Biochemist: A phenylalanine sits in a loop of our target, the regulatory protein RecX from Alphaproteobacteria, facing a 69-residue minibinder.

The target sequence is MISDYFTKYCSYYLSRYSITEKKFENILKRKIKKDFFNKKFTKSDYFQYLNEIEKVLLHYKNIGFFKEESLIDGKIDSYIRKGYSKKKIFHYLMKDQFEQDLLTKKISEINNDTDLEFILIENFLKKKSLFNFEEKSLPRKDYFDKILIKLLKQGFNADICKKFFKIKNLWNF

The starting binder is MSEMLDRALLALQEVRSRGLRARITFDGDRITLSHDFENFSEEQKRELAELIKRGDAEEFIRLYRRFSQ

Here is the predicted structure of the unmutated complex.
């Protein structure tokens, strides 16, 4: 039912990567185009595989592989642990091409969580080993100015960052 | 196509949805747990790979968490 060509590639890809159905469709289209340009098969095979993509996607959908709500939750958790800003989280979620209603719901939940950005700042600083202020030899203001610049480059809100530093008794804004 | 491939992929997706990082390699009917996400022994990797092959995501998650401690 599914060709050996797609069985091999799909098992390879899906065993390594988590992906939405729509983004996986694009991956499959790019794969057959690349293989055709590299002379891996004929033009007749190319059109045969192109027509097969719908069947391939339907197969994995029917077995229940594409559980996008679980996938988006897992990605959000991963991004939170990595210390991404809200802006960076939205950027990567949009690139994954989740179903629009699901994406809109999750973005709204993240935007409405006012305490989350402090958690994200804390995670970012921990990941970068930047909480060890008292062991630094730099003047305290210069050190926190440098850290603020790093946070702003990552998309964190300046007012929230300054509140975070005040609460942690690290910098007087 | 292969029921074993589909079963293994579904179990892997369930494991990933629960926040664990896992990657497998198919070599015919053989499944290996690839990668250094955790410092598991070869015996531990083989045991986890057999659970994925059987589709037993729940037991995989339970053992994975135990082995990671």
């Amino acid at each position: 039912m599914i060709s050996d060509y797609f069985t091999k590639y799909c098992s390879y890809y899906l065993s390594r990567y988590s992906i939405t159905e729509k983004k996986f469709e694009n991956i499959l289209k790019r794969k057959i185009k690349k293989d055709f340009f590299n002379k891996k098969f004929t033009k007749s095979d190319y059109f045969q595989y192109l027509n097969e993509i719908e069947k391939v996607l339907l197969h994995y959908k029917n077995i229940g592989f594409f559980k996008e709500e679980s996938l988006i939750d897992g990605k959000i958790d991963s991004y939170i642990r990595k210390g991404y800003s809200k802006k960076k989280i939205f950027h990567y979620l949009m690139k994954d091409q989740f179903e629009q209603d699901l994406l809109t719901k999750k973005i709204s939940e993240i935007n409405n969580d006012t305490d989350l950005e402090f958690i994200l700042i804390e995670n970012f600083l921990k990941k970068k080993s930047l909480f060890n202020f008292e062991e630094k030899s730099l003047p305290r203001k210069d050190y926190f100015d440098k850290i603020l610049i790093k946070l702003l480059k990552q998309g964190f809100n300046a007012d929230i960052c300054k509140k975070f530093f005040k609460i942690k008794n690290l910098w007087n804004f | 196509m292969s029921e074993m491939l589909d079963r293994a992929l579904l179990a892997l997706q369930e494991v990933r949805s629960r926040g664990l990082r896992a990657r497998i390699t198919f070599d015919g009917d053989r499944i290996t747990l690839s990668h250094d996400f955790e410092n598991f022994s070869e015996e531990q990797k083989r045991e986890l790979a057999e659970l994925i092959k059987r589709g037993d995501a729940e037991e995989f998650i339970r053992l994975y968490r135990r082995f990671s401690q």

Structural biologist: That is target Phe65. The binder's first helix lies against it, while the binder's first strand meets target Ser15 and Arg16. All these complexes are models, and every binding outcome is computed from them rather than measured.

Biochemist: Suppose someone swaps p.Ile24Met and p.Phe26Lys into the binder. Is that an upgrade?

Structural biologist: No, a predicted downgrade. In the first strand, Met24 keeps isoleucine's packing and backbone hydrogen bonds with target Ser15. But Phe26 rests on target Ser11 and Ser15, whereas lysine finds no lasting partner. Losing the ring is the likelier cause, though the swaps come together.

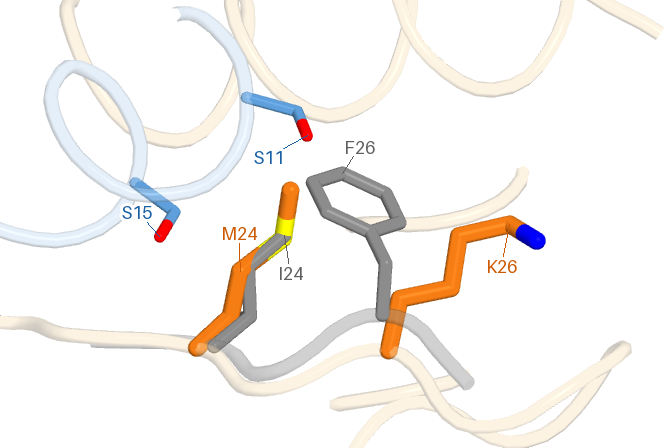
Binder swaps p.Ile24Met and p.Phe26Lys, with old side chains gray, new ones orange, and target Ser11 and Ser15 blue. Here and below, any dashes link polar atoms that lie close in one sampled model; the text goes by what most predictions agree on, which may be fewer bonds.

Biochemist: Describe the binding consequence of p.Leu10Lys with p.Arg23Glu.

Structural biologist: Decline, as modelled. Leu10, in the first helix, lies against target Ile63 and Phe65, and lysine keeps only Ile63. Loop residue Arg23 leans on target Arg16, which glutamate hardly reaches despite its complementary charge. Either loss could matter.

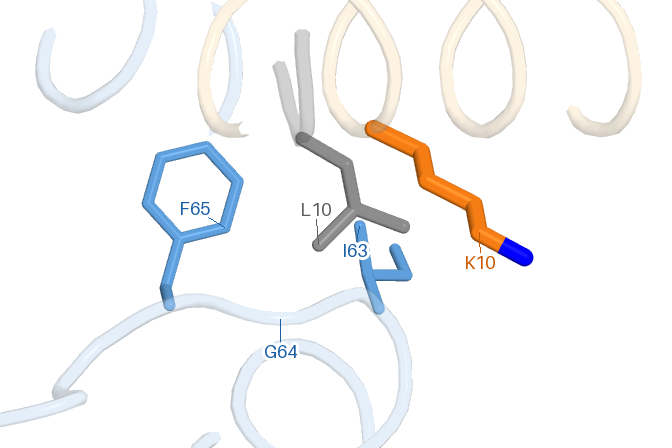
Binder swap p.Leu10Lys beside target Ile63, Gly64 and Phe65.

Biochemist: Is binding diminished with p.Arg23Phe?

Structural biologist: Yes, it is predicted to be. The ring only grazes target Arg16, where arginine makes fuller contact. A long, flexible side chain may reach that surface more easily than a rigid one.

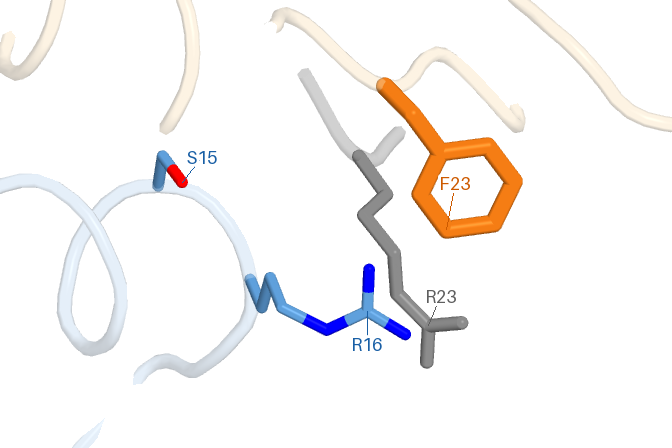
Binder swap p.Arg23Phe with target Ser15 and Arg16.

Biochemist: Is p.Met1Val with p.Gln13Phe harmful or helpful?

Structural biologist: Very harmful, by prediction, so the starting design remains the running best. In the first helix, Gln13 touches target Phe65 and hydrogen-bonds to its backbone. Phenylalanine's side chain cannot make that bond and settles against target Phe66 and Lys67. At the binder's tip, valine trades target Thr7 for Ile2 and His59. Binder Thr25 also loses its bond to target Arg16, and the blame cannot be divided between the swaps.

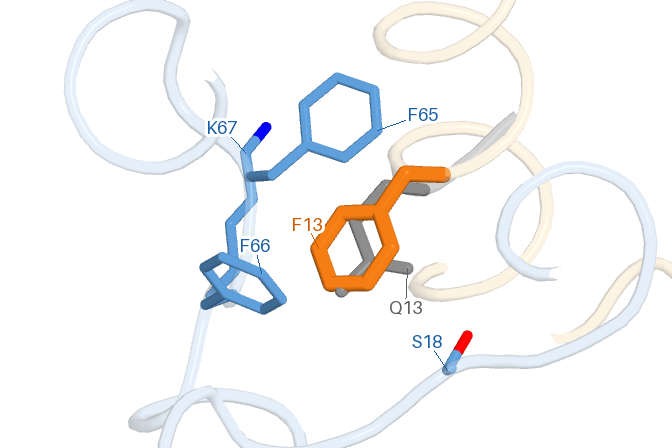
Binder swap p.Gln13Phe among target Ser18, Phe65, Phe66 and Lys67.

Biochemist: Suppose the swap is p.Ser17Asn. Is that an upgrade?

Structural biologist: Yes, a computed upgrade, and it becomes the running best. Serine, in the first helix, just brushes target Ser70, while the longer asparagine rests on Ser70 and Leu71. Binder Gly19 gains a backbone hydrogen bond to target Arg81, and binder Met1 reaches target His59. The broader contact seems to outweigh binder Leu9 leaving target Phe65 and binder Arg21 approaching the similarly charged Arg81.

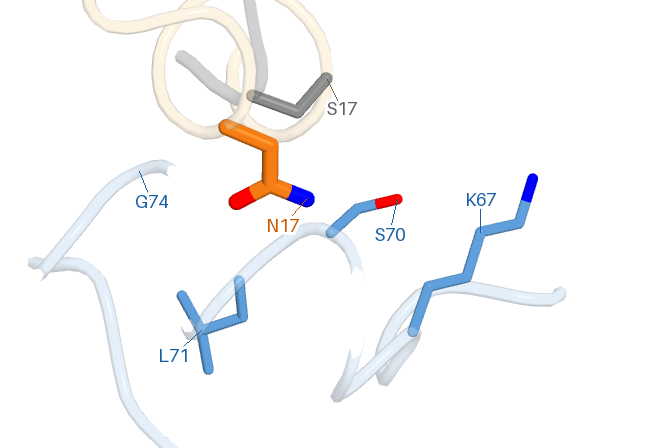
Binder swap p.Ser17Asn with target Lys67, Ser70, Leu71 and Gly74.

Biochemist: What is the binding consequence of adding p.His35Lys and p.Lys45Arg?

Structural biologist: None, or nearly none, is predicted. Binder position 35 is in a loop and 45 in the second helix, and neither holds on to the target before or after. Binder Arg21 moves away from target Arg81 without evident benefit. The pair is not kept.

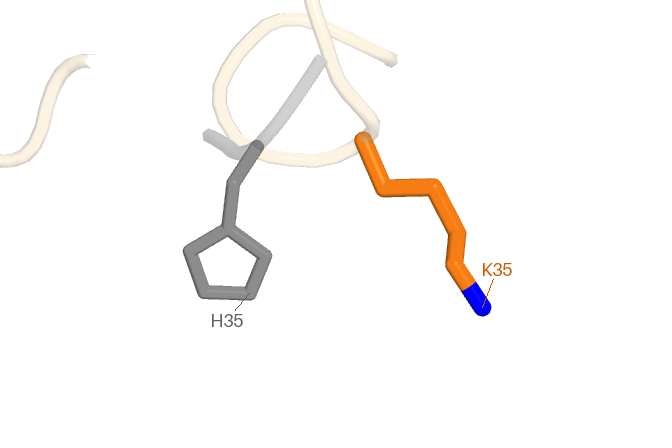
Binder swap p.His35Lys, with no target residue near enough to draw.

Biochemist: Is binding diminished with p.Met1Arg and p.Leu9Phe?

Structural biologist: Yes, sharply, in the prediction. Met1 lies against target Thr7, His59 and Tyr60, and Leu9, in the first helix, against target Leu14 and Ser15. The variant cannot be placed reliably, so its contacts are unknown. A charge at the tip or a bulky ring in the helix could each spoil the fit.

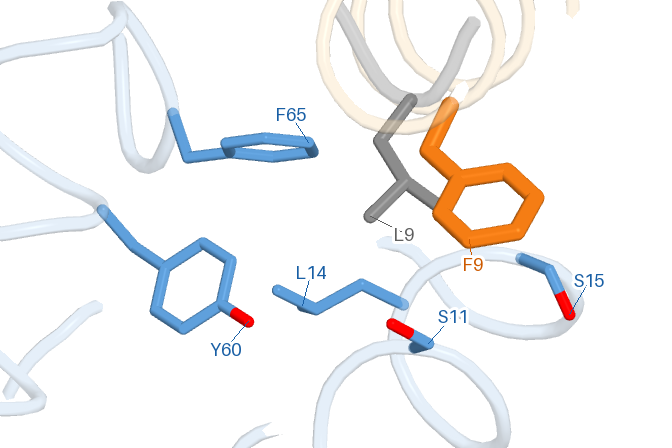
Binder swap p.Leu9Phe with target Ser11, Leu14, Ser15, Tyr60 and Phe65.

Biochemist: Is p.Gly19Lys harmful or helpful?

Structural biologist: Very harmful, the models suggest. This loop glycine bonds through its backbone to target Arg81. Lysine loses that bond and puts a positive charge beside the arginine, which probably repels it. Binder Ile24 also loses its backbone pairing with target Ser15.

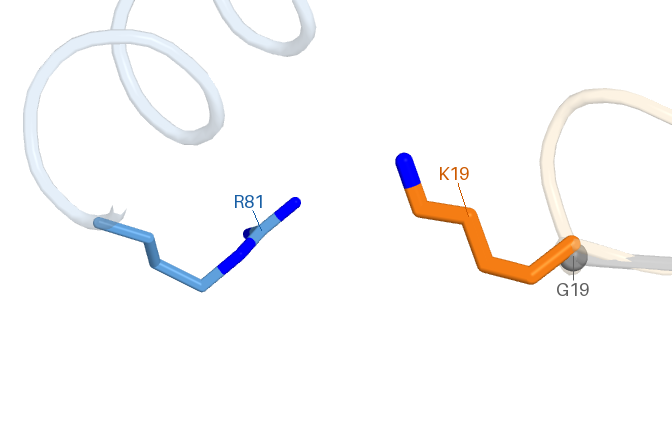
Binder swap p.Gly19Lys near target Arg81, with the old binder laid onto the new pose.

Biochemist: Suppose someone swaps in p.His35Lys alone. An upgrade?

Structural biologist: No, a modelled downgrade. Neither residue at this loop position has a stable target contact, so there is no direct explanation. Elsewhere, binder Gly19 loses its bond to target Arg81 and binder Ile24 its packing against target Ser15, which hints at an indirect effect.

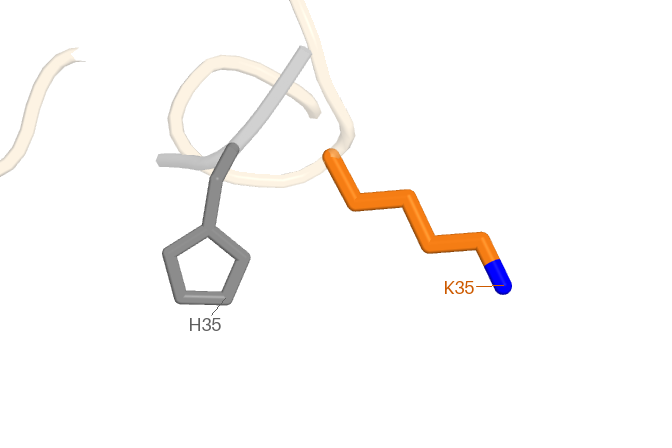
Binder swap p.His35Lys, too far from the target for any of its residues to appear.

Biochemist: Give me a verdict on binding with p.Gln13Arg.

Structural biologist: Decline, and the predicted drop is large. In the running best, Gln13 simply rests on target Phe65. Arginine keeps that contact and adds hydrogen bonds to target Ser70 and the backbone of Gly64 and Phe65. However, binder Asn17 loses Ser70, and binder Gly19 loses target Arg81. Arginine may be winning its bonds at its neighbours' expense.

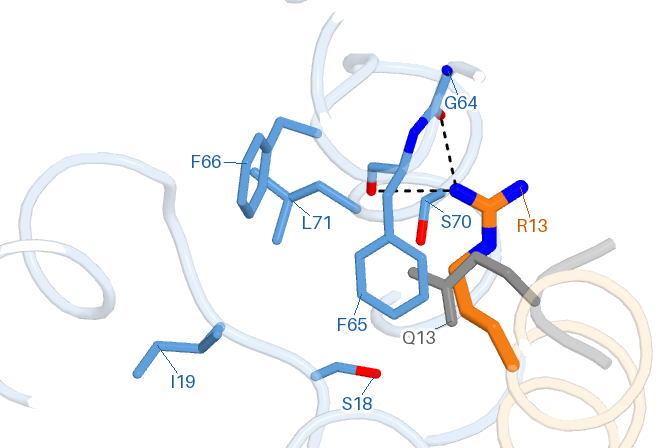
Binder swap p.Gln13Arg among target residues including Gly64, Phe65 and Ser70.

Biochemist: Does p.Arg23Leu diminish binding?

Structural biologist: Yes, that is the expectation. Arg23 now only skims target Ser15, Arg16 and Tyr17, and leucine sits more firmly on that arginine. Next door, though, binder Ile24 loses its backbone pairing and packing with target Ser15. The local gain seems to unsettle the strand.

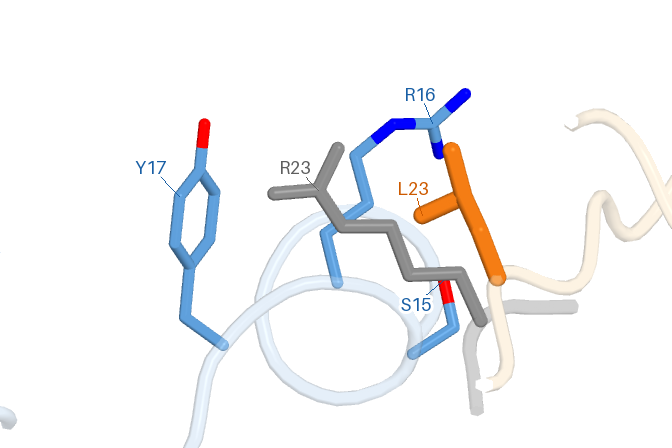
Binder swap p.Arg23Leu beside target Ser15, Arg16 and Tyr17.

Biochemist: Are p.Leu9Tyr and p.Gln13Tyr together harmful or helpful?

Structural biologist: Severely harmful, as computed. Leu9 meets target Leu14 and Ser15, and Gln13 meets target Phe65, but with the tyrosines no trustworthy arrangement emerges. Two large rings a helical turn apart may crowd this face, although the round isolates neither.

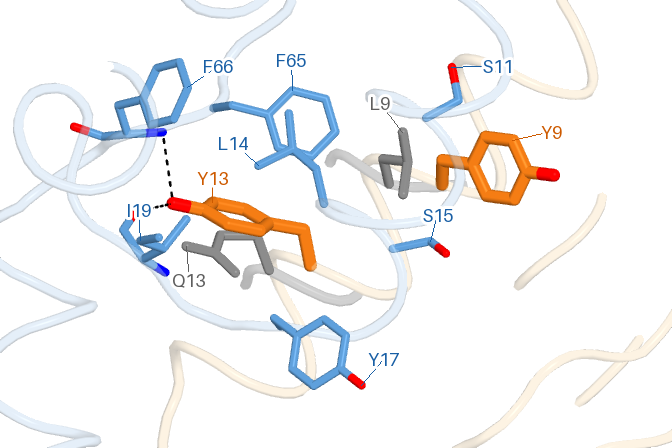
Binder swaps p.Gln13Tyr and p.Leu9Tyr with target residues including Leu14, Ser15 and Phe65.

Biochemist: Suppose p.Asp6His goes in. Is that an upgrade?

Structural biologist: No, a major predicted downgrade. Asp6, in the first helix, hydrogen-bonds to target His59 and touches target Ile63. With histidine, the binder's position becomes uncertain. A compact carboxylate is a good acceptor for the target's histidine, and a larger, mostly neutral ring probably cannot stand in for it.

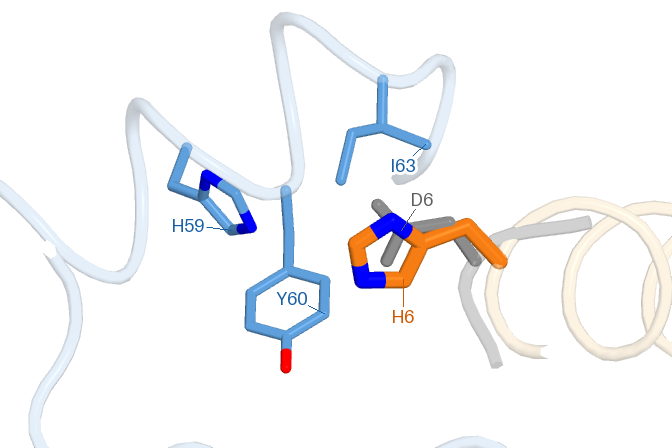
Binder swap p.Asp6His with target His59, Tyr60 and Ile63.

Biochemist: Sum up binding with p.Leu5Trp and p.Leu12Ile.

Structural biologist: Decline, a steep one in the models. Both sit in the first helix. Leu5 rests on target Ser11, which tryptophan scarcely reaches, while Ile12 keeps leucine's contact with target Ser15. Binder Met1 comes off target Thr7 and His59, and binder Gly19 loses target Arg81. Tryptophan's bulk or isoleucine's weaker liking for helices could be responsible.

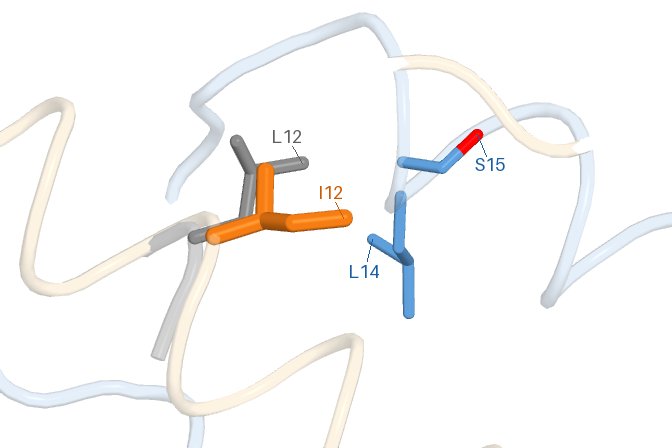
Binder swap p.Leu12Ile beside target Leu14 and Ser15.

Biochemist: Is binding diminished with p.Leu10Arg?

Structural biologist: Yes, predicted binding falls a long way. Arginine still touches target Ile63 and even bonds to its backbone, but gives up leucine's contact with target Phe65. Binder Met1 also leaves target Thr7. A charged group appears to be poor cover for this hydrophobic patch.

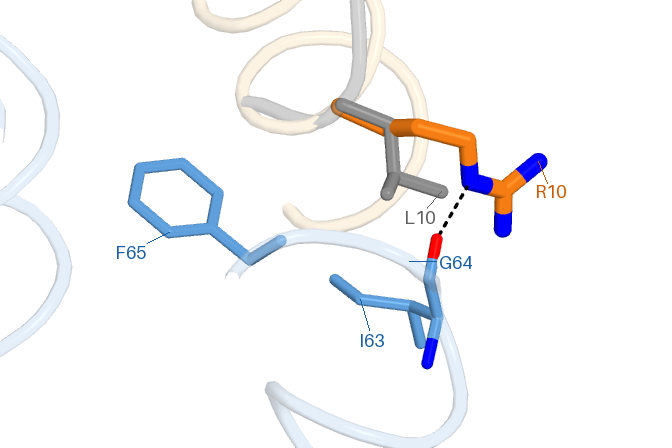
Binder swap p.Leu10Arg with target Ile63, Gly64 and Phe65.

Biochemist: And p.Leu10Tyr, harmful or helpful?

Structural biologist: Harmful, going by the prediction. Tyrosine also keeps target Ile63 and loses Phe65. Binder Leu9 picks up that ring, but binder Met1 and Gly19 shed contacts. Leucine's shape seems to matter as well as its lack of charge.

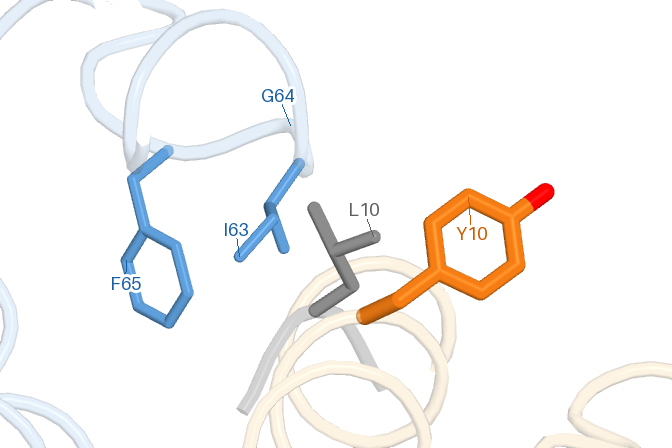
Binder swap p.Leu10Tyr facing target Ile63, Gly64 and Phe65.

Biochemist: Suppose the binder takes p.Arg16Pro. An upgrade?

Structural biologist: No, a large computed downgrade. Binder Arg16 reaches from the first helix to hydrogen-bond with the backbone of target Leu14, Ser15, Arg16 and Tyr17, and lies against the last two. Proline cannot donate those bonds and tends to break helices. Either could explain why the variant has no dependable placement.

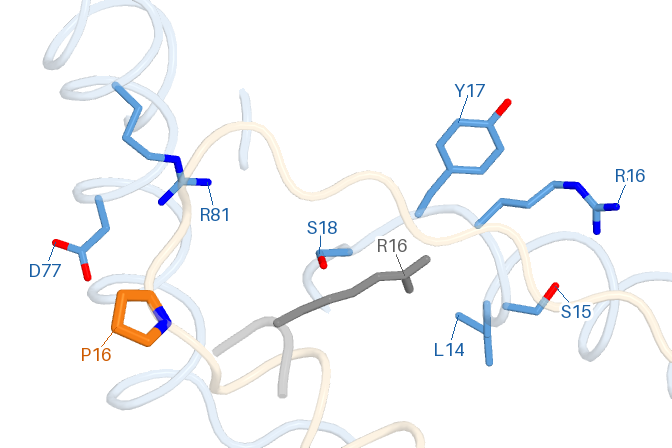
Binder swap p.Arg16Pro laid onto the earlier design's pose, with target Leu14 through Ser18, Asp77 and Arg81.

Biochemist: What is the binding consequence of p.Leu5Val with p.Asn39Asp?

Structural biologist: Improvement, as predicted, and both join the running best. Valine only grazes target Ser11, where leucine makes fuller contact, and binder loop position 39 has no consistent target partner either way. Binder Asn17 gains a backbone-to-backbone hydrogen bond with target Gly74. The helix may seat a little differently, but neither swap can claim the credit alone.

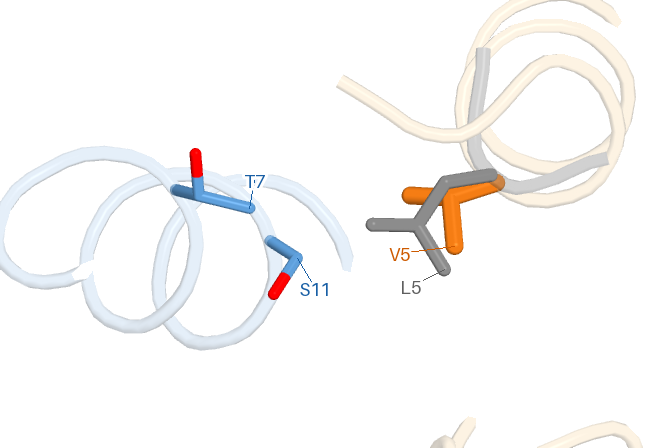
Binder swap p.Leu5Val near target Thr7 and Ser11.

Biochemist: Which design comes out best overall?

Structural biologist: The one carrying p.Leu5Val, p.Ser17Asn and p.Asn39Asp. It is predicted to bind far better than the start, and its interface is modelled with confidence.

Its sequence is MSEMVDRALLALQEVRNRGLRARITFDGDRITLSHDFEDFSEEQKRELAELIKRGDAEEFIRLYRRFSQ

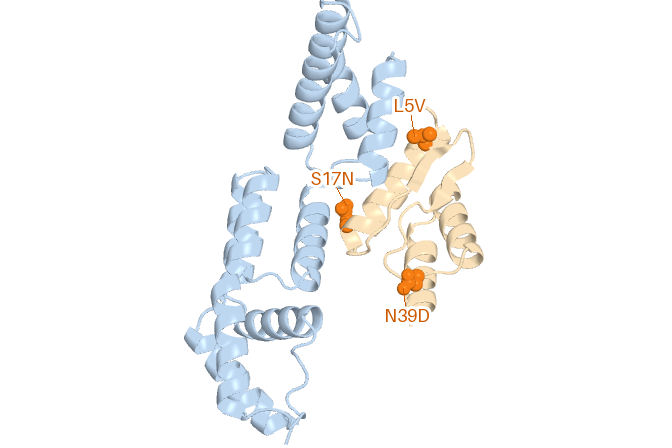
The whole final complex, with the target pale blue, the binder pale orange, and the side chains from p.Leu5Val, p.Ser17Asn and p.Asn39Asp as orange spheres.

Biochemist: So what does this target want from a binder?

Structural biologist: The predictions favor a first helix that carries most of the interface. It offers aspartate at 6 to target His59, leucine at 10 to target Ile63 and Phe65, and arginine at 16 to the target backbone from Leu14 to Tyr17. Asparagine at 17 extends the contact to target Ser70, Leu71 and Gly74, and glycine at 19 suits target Arg81. Glutamine at 13 and arginine at 23 fare better than the replacements tried.

On weaker evidence, from paired swaps, the models also favor binder Met1, Leu9 and Leu12 for nonpolar packing, Val5 together with Asp39, and Phe26 over target Ser11 and Ser15, with binder position 24 keeping its backbone bonds to Ser15. They disfavor positive charge at binder positions 10, 13 and 19, proline at 16, and new aromatic rings along the helix's contact face. An extra hydrogen bond appears to be a poor trade when it costs contacts already in place.